Minibinder design against callose synthase 7-like isoform X1

The target was callose synthase 7-like isoform X1 from Vicia villosa, possibly a single domain of it.

Target sequence: MGSTSEENIMDGEIVPSSLAVLVPILRAANSIELENPRVAFLCRWYAVEKAHTIDPTSSGHGVRQFKTNLLRKVEREEEITQKHTNRTDPRELLNYYQTFYETRIRDGEFTKEPEGMVTNVQIATVLYEVLKTILAHRTIDEKTKKYAADVENKKGQEATKAMM

Starting binder sequence: MSDAEKWEEIFDKLLEVFKKFFAIRASGKGDEDDKKEEKELRKKFQKFLKELKKVLREEEKER

A model of the two together, with the target as the first chain:
């Protein structure tokens, strides 16, 4: 059974309660890390930016410690993963998102693991948020938009299935 | 200037450095000019991160 360490602890770091919305983002990064370390890094950087948006003065309890520790992790991970110099980060993330959707969500519908689909939908949601941030003003292709729309539909369906 | 204000100032510099770094990696060609600028930005990031950690440690010691 899980312990109280399940709360807001990610990689041995306490996530401040004021930044609890970051937990799904950091969990997604942890889930992705072994398969695609660069994308996991991009998710953690997104978490840094979101933490700053939520608490720009870093005045919440433990927030300065948390931001400092996350920046240490992000710096180390950027250095380790930068070896993919011939690919841009937007292309890397886009390719990973499309493959993740196709294998874990579309094809994953044939598994009998409902908890796995909930987790995969959460990860895909995070990946699309990061992708939109990195692409900024660039247009997202129709295929990827269609995938994102399906993920949103499945997010609603998973909530409804909890009633059965 | 309080330790919290010092920390915040350094943190803002770190964010600005990293945003420039991301812009190069998102749109750059990966040529020698880009690699040189990336190296300089990484040095700046590491410097500010070291300063950030120092301010946090000094704040903790004053307790």
């Amino acid at each position: 059974m899980g312990s109280t360490s399940e709360e807001n602890i990610m990689d041995g770091e306490i996530v401040p309660s004021s930044l609890a919305v970051l937990v799904p983002i950091l969990r997604a990064a942890n889930s992705i890390e072994l398969e695609n370390p660069r994308v996991a890094f991009l998710c953690r950087w997104y978490a840094v930016e979101k933490a700053h948006t939520i608490d720009p003065t870093s005045s919440g309890h433990g927030v300065r410690q948390f931001k400092t520790n996350l920046l240490r992790k992000v710096e180390r991970e950027e250095e380790i993963t930068q070896k993919h110099t011939n690919r841009t980060d937007p292309r890397e993330l886009l390719n990973y998102y499309q493959t993740f959707y196709e294998t874990r969500i579309r094809d994953g519908e044939f598994t009998k693991e409902p908890e796995g689909m909930v987790t995969n939908v959460q990860i895909a949601t995070v990946l699309y948020e990061v992708l939109k941030t990195i692409l900024a003003h660039r247009t997202i292709d129709e295929k990827t938009k269609k995938y994102a729309a399906d993920v949103e539909n499945k997010k609603g369906q998973e909530a409804t299935k909890a009633m059965m | 200037m309080s330790d919290a204000e010092k920390w915040e100032e350094i943190f803002d510099k770190l964010l600005e450095v990293f945003k420039k770094f991301f812009a190069i990696r998102a749109s750059g060609k990966g040529d020698e000019d880009d690699k040189k600028e990336e190296k300089e930005l990484r040095k700046k990031f590491q410097k500010f991160l070291k300063e950030l950690k120092k301010v946090l440690r000094e704040e903790e010691k004053e307790r």

All structures and effects on binding described here came from computational prediction, not from measurement.

Candidate 1. Replacing binder E with Q at position 8 and R with E at position 42 rendered the binder less potent, by prediction, than the template (the best design so far, here the starting one). In helix 1, Q8 still lay against target T57 and added hydrogen bonds to S58 and the P56 backbone. In helix 2, position 42 traded a salt bridge with target E78 for a place near the acidic E75 and E79, where repulsion probably outweighed those additions.

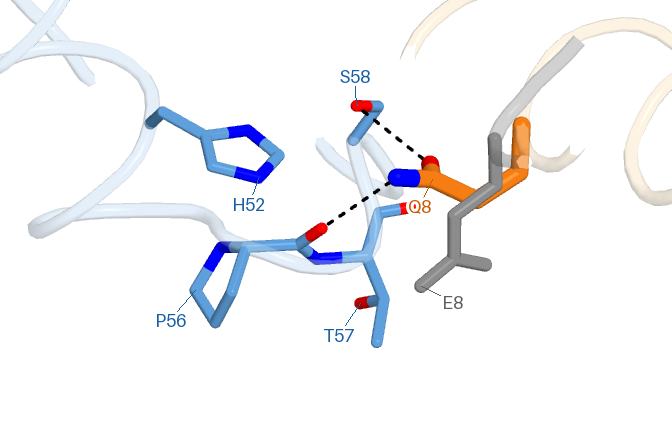
E to Q at binder position 8 near target H52, P56, T57 and S58, with the old side chain gray, the new one orange and target residues blue. Throughout, dashed lines are the polar contacts of just the one model drawn; only those that persist from model to model count as bonds in the text.

Candidate 2. The variant with only R to E at position 42 was a drop, predicted to bind far worse. Again the bridge to target E78 gave way to an acid facing E75 and E79, suggesting that this patch needed a positive partner. The milder loss in candidate 1 hinted that Q8 had partly compensated.

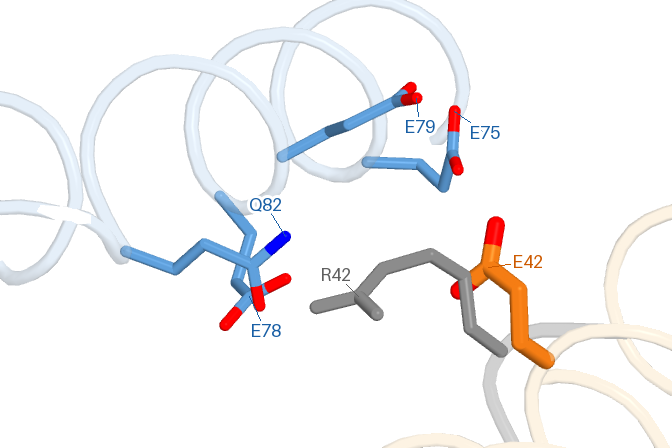
R to E at position 42, with target E75, E78, E79 and Q82.

Candidate 3. My read on R to L at position 25 with L to H at position 56 was a probable loss in predicted affinity. In helix 1, R25 had rested on target Q82, close to the like-charged R38; L25 only grazed the surface. In helix 2, L56 had fitted against target R64, Q65 and T68, whereas H56 held only Q65, albeit with a hydrogen bond. Either loss of packing could have been responsible.

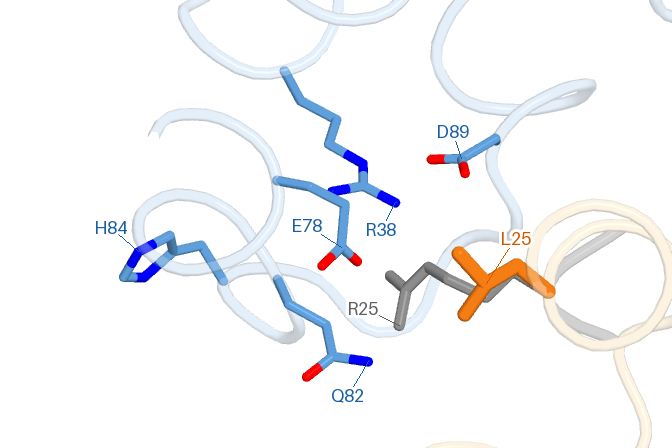
R to L at position 25, with target R38, E78, Q82, H84 and D89.

Candidate 4. With K to E adopted at position 53, the target was predicted to be held more tightly. K53, in helix 2, had put a positive charge against target R72, and E53 formed a salt bridge with it instead. Turning repulsion into attraction was the likely benefit, and binder R25 also gained a bridge to target D89. This candidate became the template.

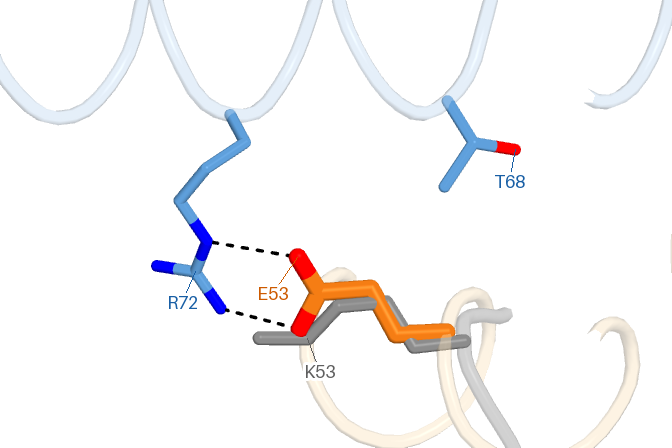
K to E at position 53, with target T68 and R72.

Candidate 5. Replacing F with H at position 45 and E with R at position 60 rendered the binder far less potent in the prediction. In helix 2, H45 lay against target L71 and E75 just as F45 had. E60 had only brushed target Q65, and R60 found no lasting partner. The contacts did not explain so large a loss, though a more polar ring may have suited L71 poorly.

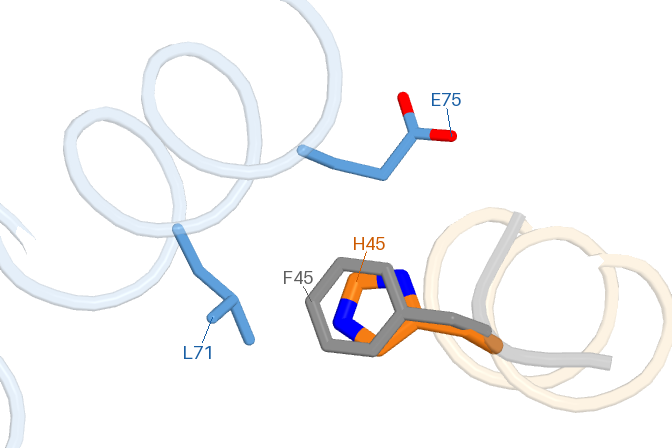
F to H at position 45, with target L71 and E75.

Candidate 6. The variant with L to D at position 49 and L to I at position 56 was a drop, with weaker computed binding. L49, in helix 2, had spanned target L71, R72 and E75; D49 formed a salt bridge with R72 but let go of the others. The branched I56 only skimmed target T68 and R72. An extra charge pair apparently could not repay the lost leucine packing.

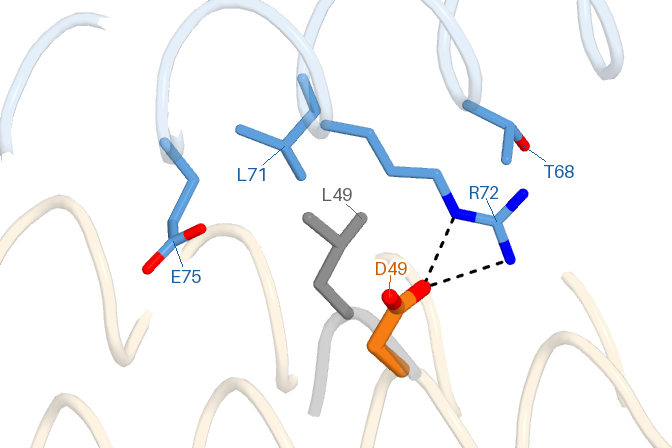
L to D at position 49, with target T68, L71, R72 and E75.

Candidate 7. I read L to E at position 14 with E to R at position 53 as a probable large loss in modelled affinity. L14, in helix 1, had lightly touched target L71, and E14 made no stable contact. R53 replaced the bridge to target R72 with a like-charge pairing. That fitted the lesson of candidate 4, although E14 may have shared the blame.

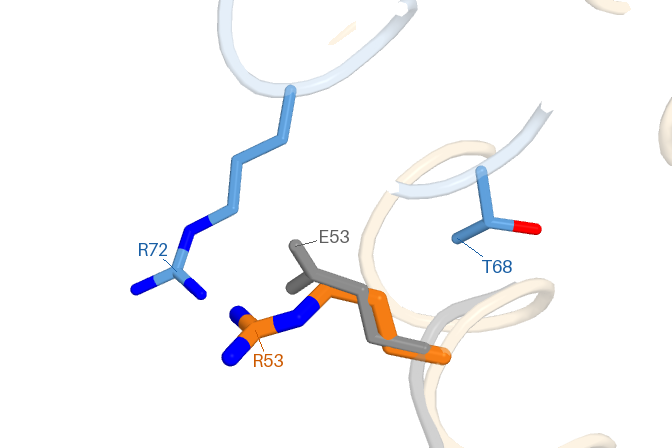
E to R at position 53, with target T68 and R72.

Candidate 8. With K to I adopted at position 29, the target was expected to be held about equally tightly. Neither side chain at this binder loop position engaged the target steadily, so the added hydrophobic surface presumably had nothing to cover. The template kept K29.

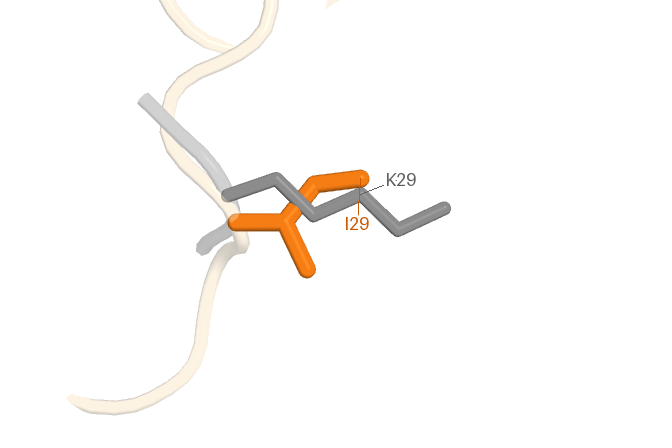
K to I at position 29, with no target residue close enough to be drawn.

Candidate 9. Replacing W with H at position 7 rendered the binder far less potent, as modelled. W7, early in helix 1, had lain against target S58, R64 and K67 and hydrogen-bonded to T68. H7 kept the T68 bond and the R64 contact, and added a bond to the R64 backbone, but no longer reached S58 or K67. The broad indole surface therefore seemed to matter more than an extra hydrogen bond.

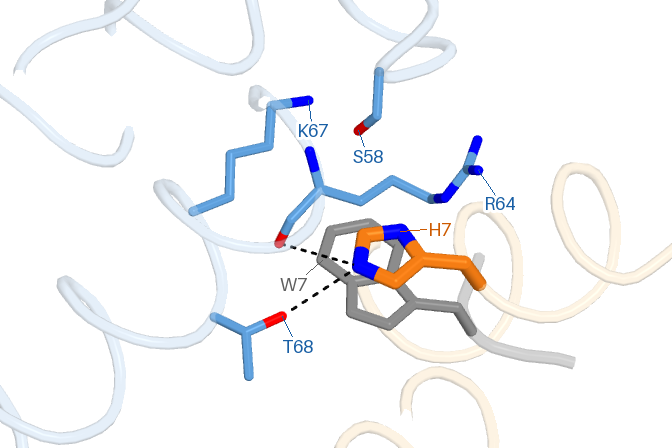
W to H at position 7, with target S58, R64, K67 and T68.

Candidate 10. The variant with L to K at position 14 and R to K at position 42 was a drop, predicted to bind much worse. K14 settled against target L71 and bridged to E75. K42 bridged to target E79, giving up the arginine's hold on E78 and Q82, and binder R25 lost its bridge to target D89. Positive charge alone may not have sufficed at position 42, but K14 could also have been the cause.

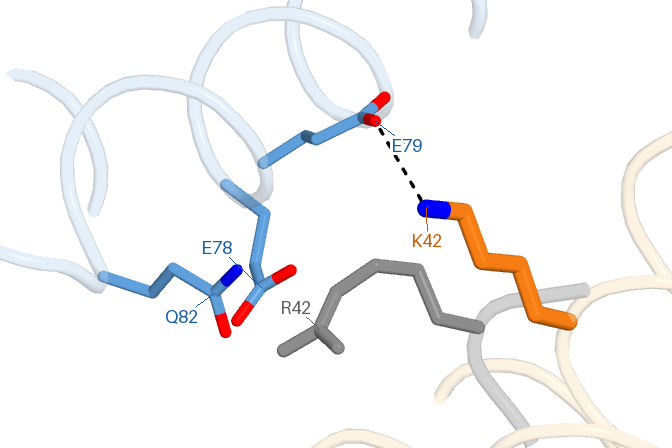
R to K at position 42, with target E78, E79 and Q82.

Candidate 11. My read on L to S at position 52 with E to Q at position 53 was a probable steep fall in predicted affinity. In helix 2, S52 offered target T68 a hydrogen bond in place of leucine packing. The neutral Q53 could not form the salt bridge and scarcely reached target R72. Both replacements plausibly contributed.

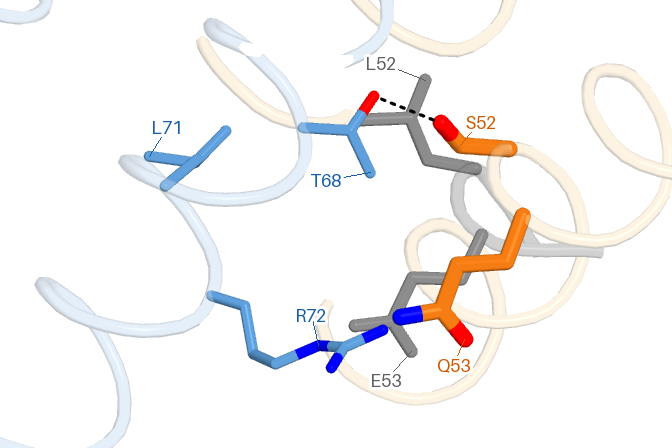
L to S at position 52 and E to Q at position 53, with target T68, L71 and R72.

Candidate 12. Adopting F to M at position 11 left the target held about as tightly in the model. F11, in helix 1, had contacted target H52, K67 and L71. M11 retained only L71, which binder L14 now also leaned on. A flexible hydrophobic side chain was apparently enough here, but the template kept F11.

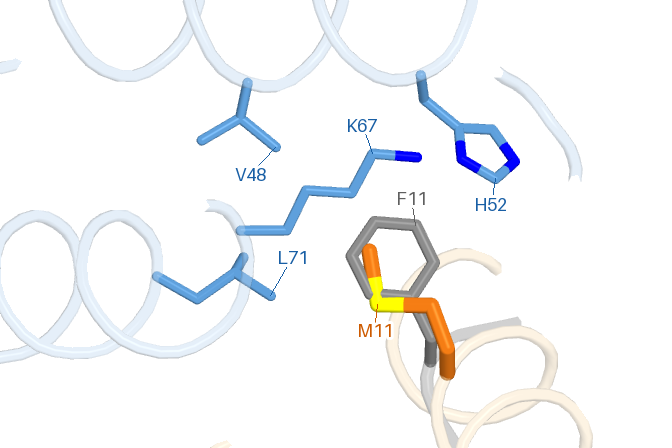
F to M at position 11, with target V48, H52, K67 and L71.

Candidate 13. Replacing L with Y at position 49 and L with N at position 56 rendered the binder far less potent by prediction. Y49 lay on target T68 and R72, away from L71 and E75. N56 exchanged the leucine's packing for a hydrogen bond to target T68, while binder W7 lost its own bond to that residue. A bulkier ring and a polar amide probably fitted this surface less well than the leucines.

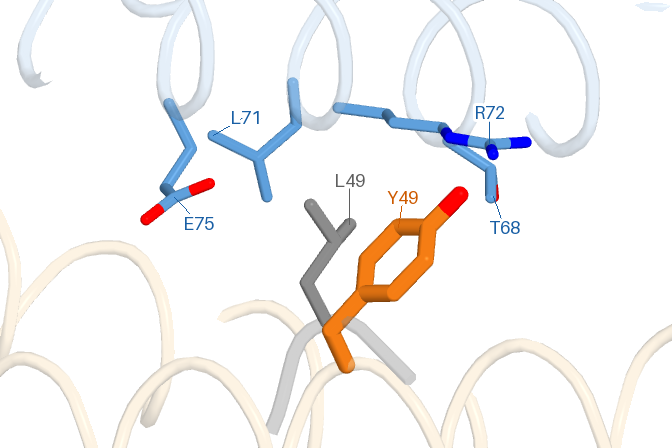
L to Y at position 49, with target T68, L71, R72 and E75.

Candidate 14. The variant with only L to H at position 56 was a drop, with weaker binding expected. H56 touched target R64 and Q65 and hydrogen-bonded to Q65, but lost T68. The new bond apparently did not make up for the leucine's fit, so this replacement might also have accounted for the loss in candidate 3.

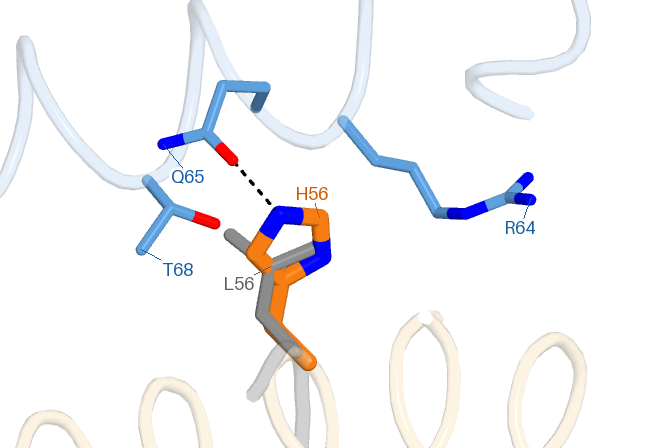
L to H at position 56, with target R64, Q65 and T68.

Candidate 15. I read K to P at position 29 as probably making no real difference to computed affinity. Where K29 had made no stable contact, P29 just brushed target N86 and T88. As in candidate 8, this loop position seemed tolerant, and the template was unchanged.

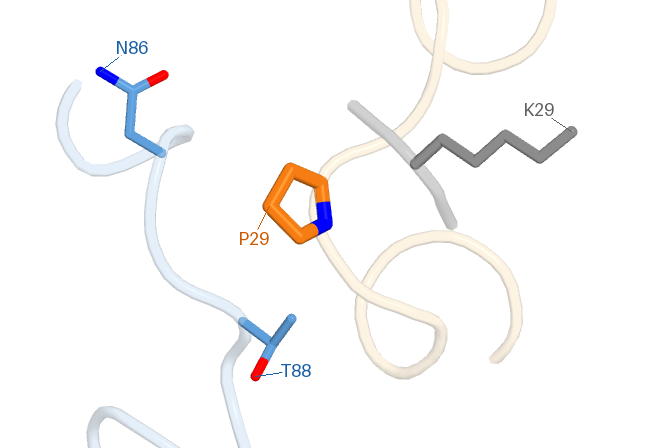
K to P at position 29, with target N86 and T88.

Candidate 16. With F to A at position 45 and L to F at position 49 adopted, the target was predicted to be held far more weakly. A45 was too short to reach target L71 and E75, while F49 kept the leucine's partners. Removing the ring at position 45 was the likelier cause, though it was not tested alone.

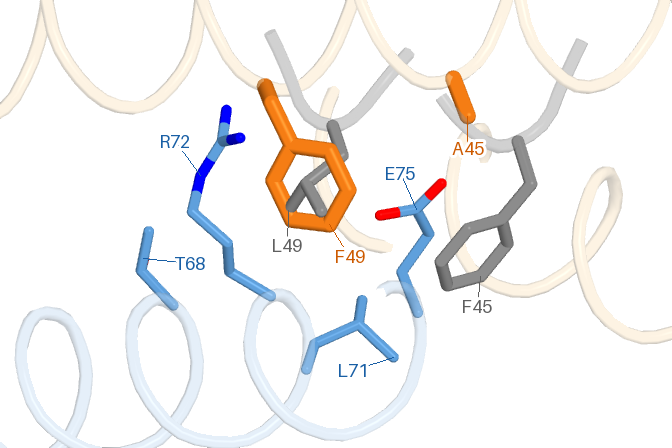
F to A at position 45 and L to F at position 49, with target T68, L71, R72 and E75.

Candidate 17. Replacing F with R at position 21 and G with Q at position 30 rendered the binder neither more nor less potent in the model. F21, in helix 1, had rested on target E78, and R21 formed salt bridges with E75 and E78. Loop position 30 stayed clear of the target. Binder L49 lost contact with target L71 and E75, which may have cancelled any benefit. Neither replacement was kept.

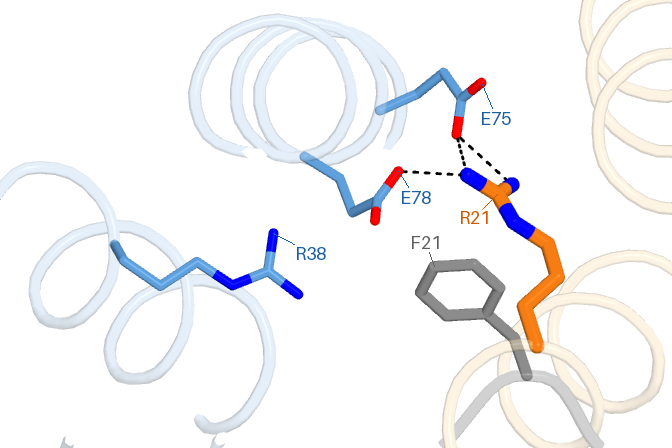
F to R at position 21, with target R38, E75 and E78.

Candidate 18. The variant with F to M at position 21 and R to N at position 25 was a keeper, predicted to bind better. M21 preserved the contact with target E78. N25 gave up the salt bridge to target D89 but escaped the like-charged R38, settled against T88 and D89, and hydrogen-bonded to the D89 backbone. Binder Q46 also gained a bond to target E79. A small, neutral, polar residue plausibly suited position 25, although neither replacement was isolated. Both entered the template.

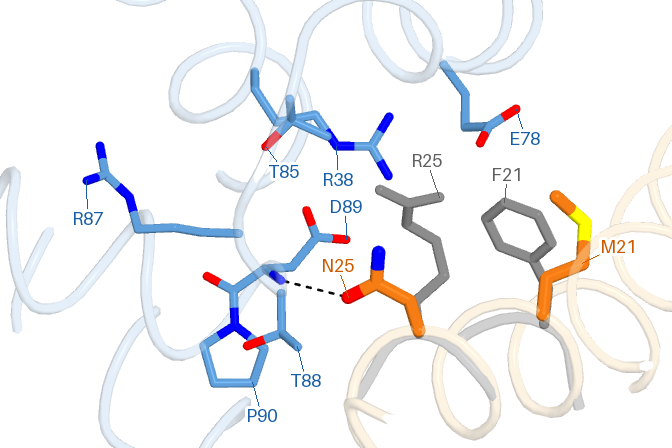
F to M at position 21 and R to N at position 25, with target R38, E78, T88 and D89.

Candidate 19. My read on E to S at position 8 with E to D at position 53 was a probable loss in predicted affinity. S8 hardly reached target T57, on which E8 had rested. D53 kept the bridge to target R72 but lost the glutamate's contact with T68, and binder N25 came away from target D89. Either shortened side chain could have been at fault, and the template stood.

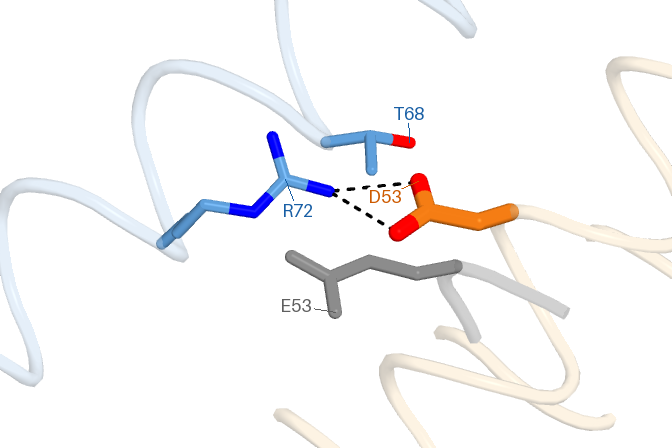
E to D at position 53, with target T68 and R72.

The best design was candidate 18, carrying F to M at position 21, R to N at position 25 and K to E at position 53. It was predicted to bind far better than the starting design, with a confidently modelled interface.

Final binder sequence: MSDAEKWEEIFDKLLEVFKKMFAINASGKGDEDDKKEEKELRKKFQKFLKELEKVLREEEKER

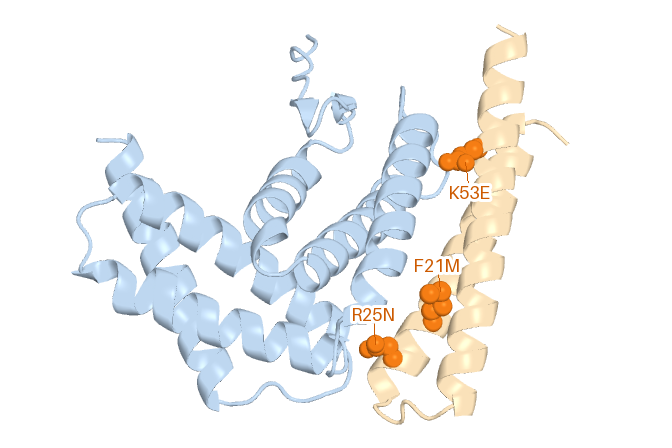
The final complex, with the target pale blue, the binder pale orange and side chains that differ from the start as orange spheres.

The predictions favored a binder with hydrophobic packing along both helices. That meant a broad W7 against target S58, R64 and K67, F or M at position 11 against target L71, F45 against target E75, and leucines at positions 49, 52 and 56 along the target helix from R64 to E75. The firmest evidence, from single replacements, was for W7 and L56. Binder L15 and F18 covered target W45 but were never varied.

Around that core, the predictions favored matched charges: R42 facing target E78 and its acidic neighbors, and E53 facing target R72. As a pair, M21 against target E78 and N25 against target T88 and D89 were also preferred, while loop position 29 appeared indifferent. They argued against an acid at position 42, a base at position 53, and trading well-fitted hydrophobic side chains at positions 7, 49, 52 and 56 for an extra hydrogen bond or salt bridge.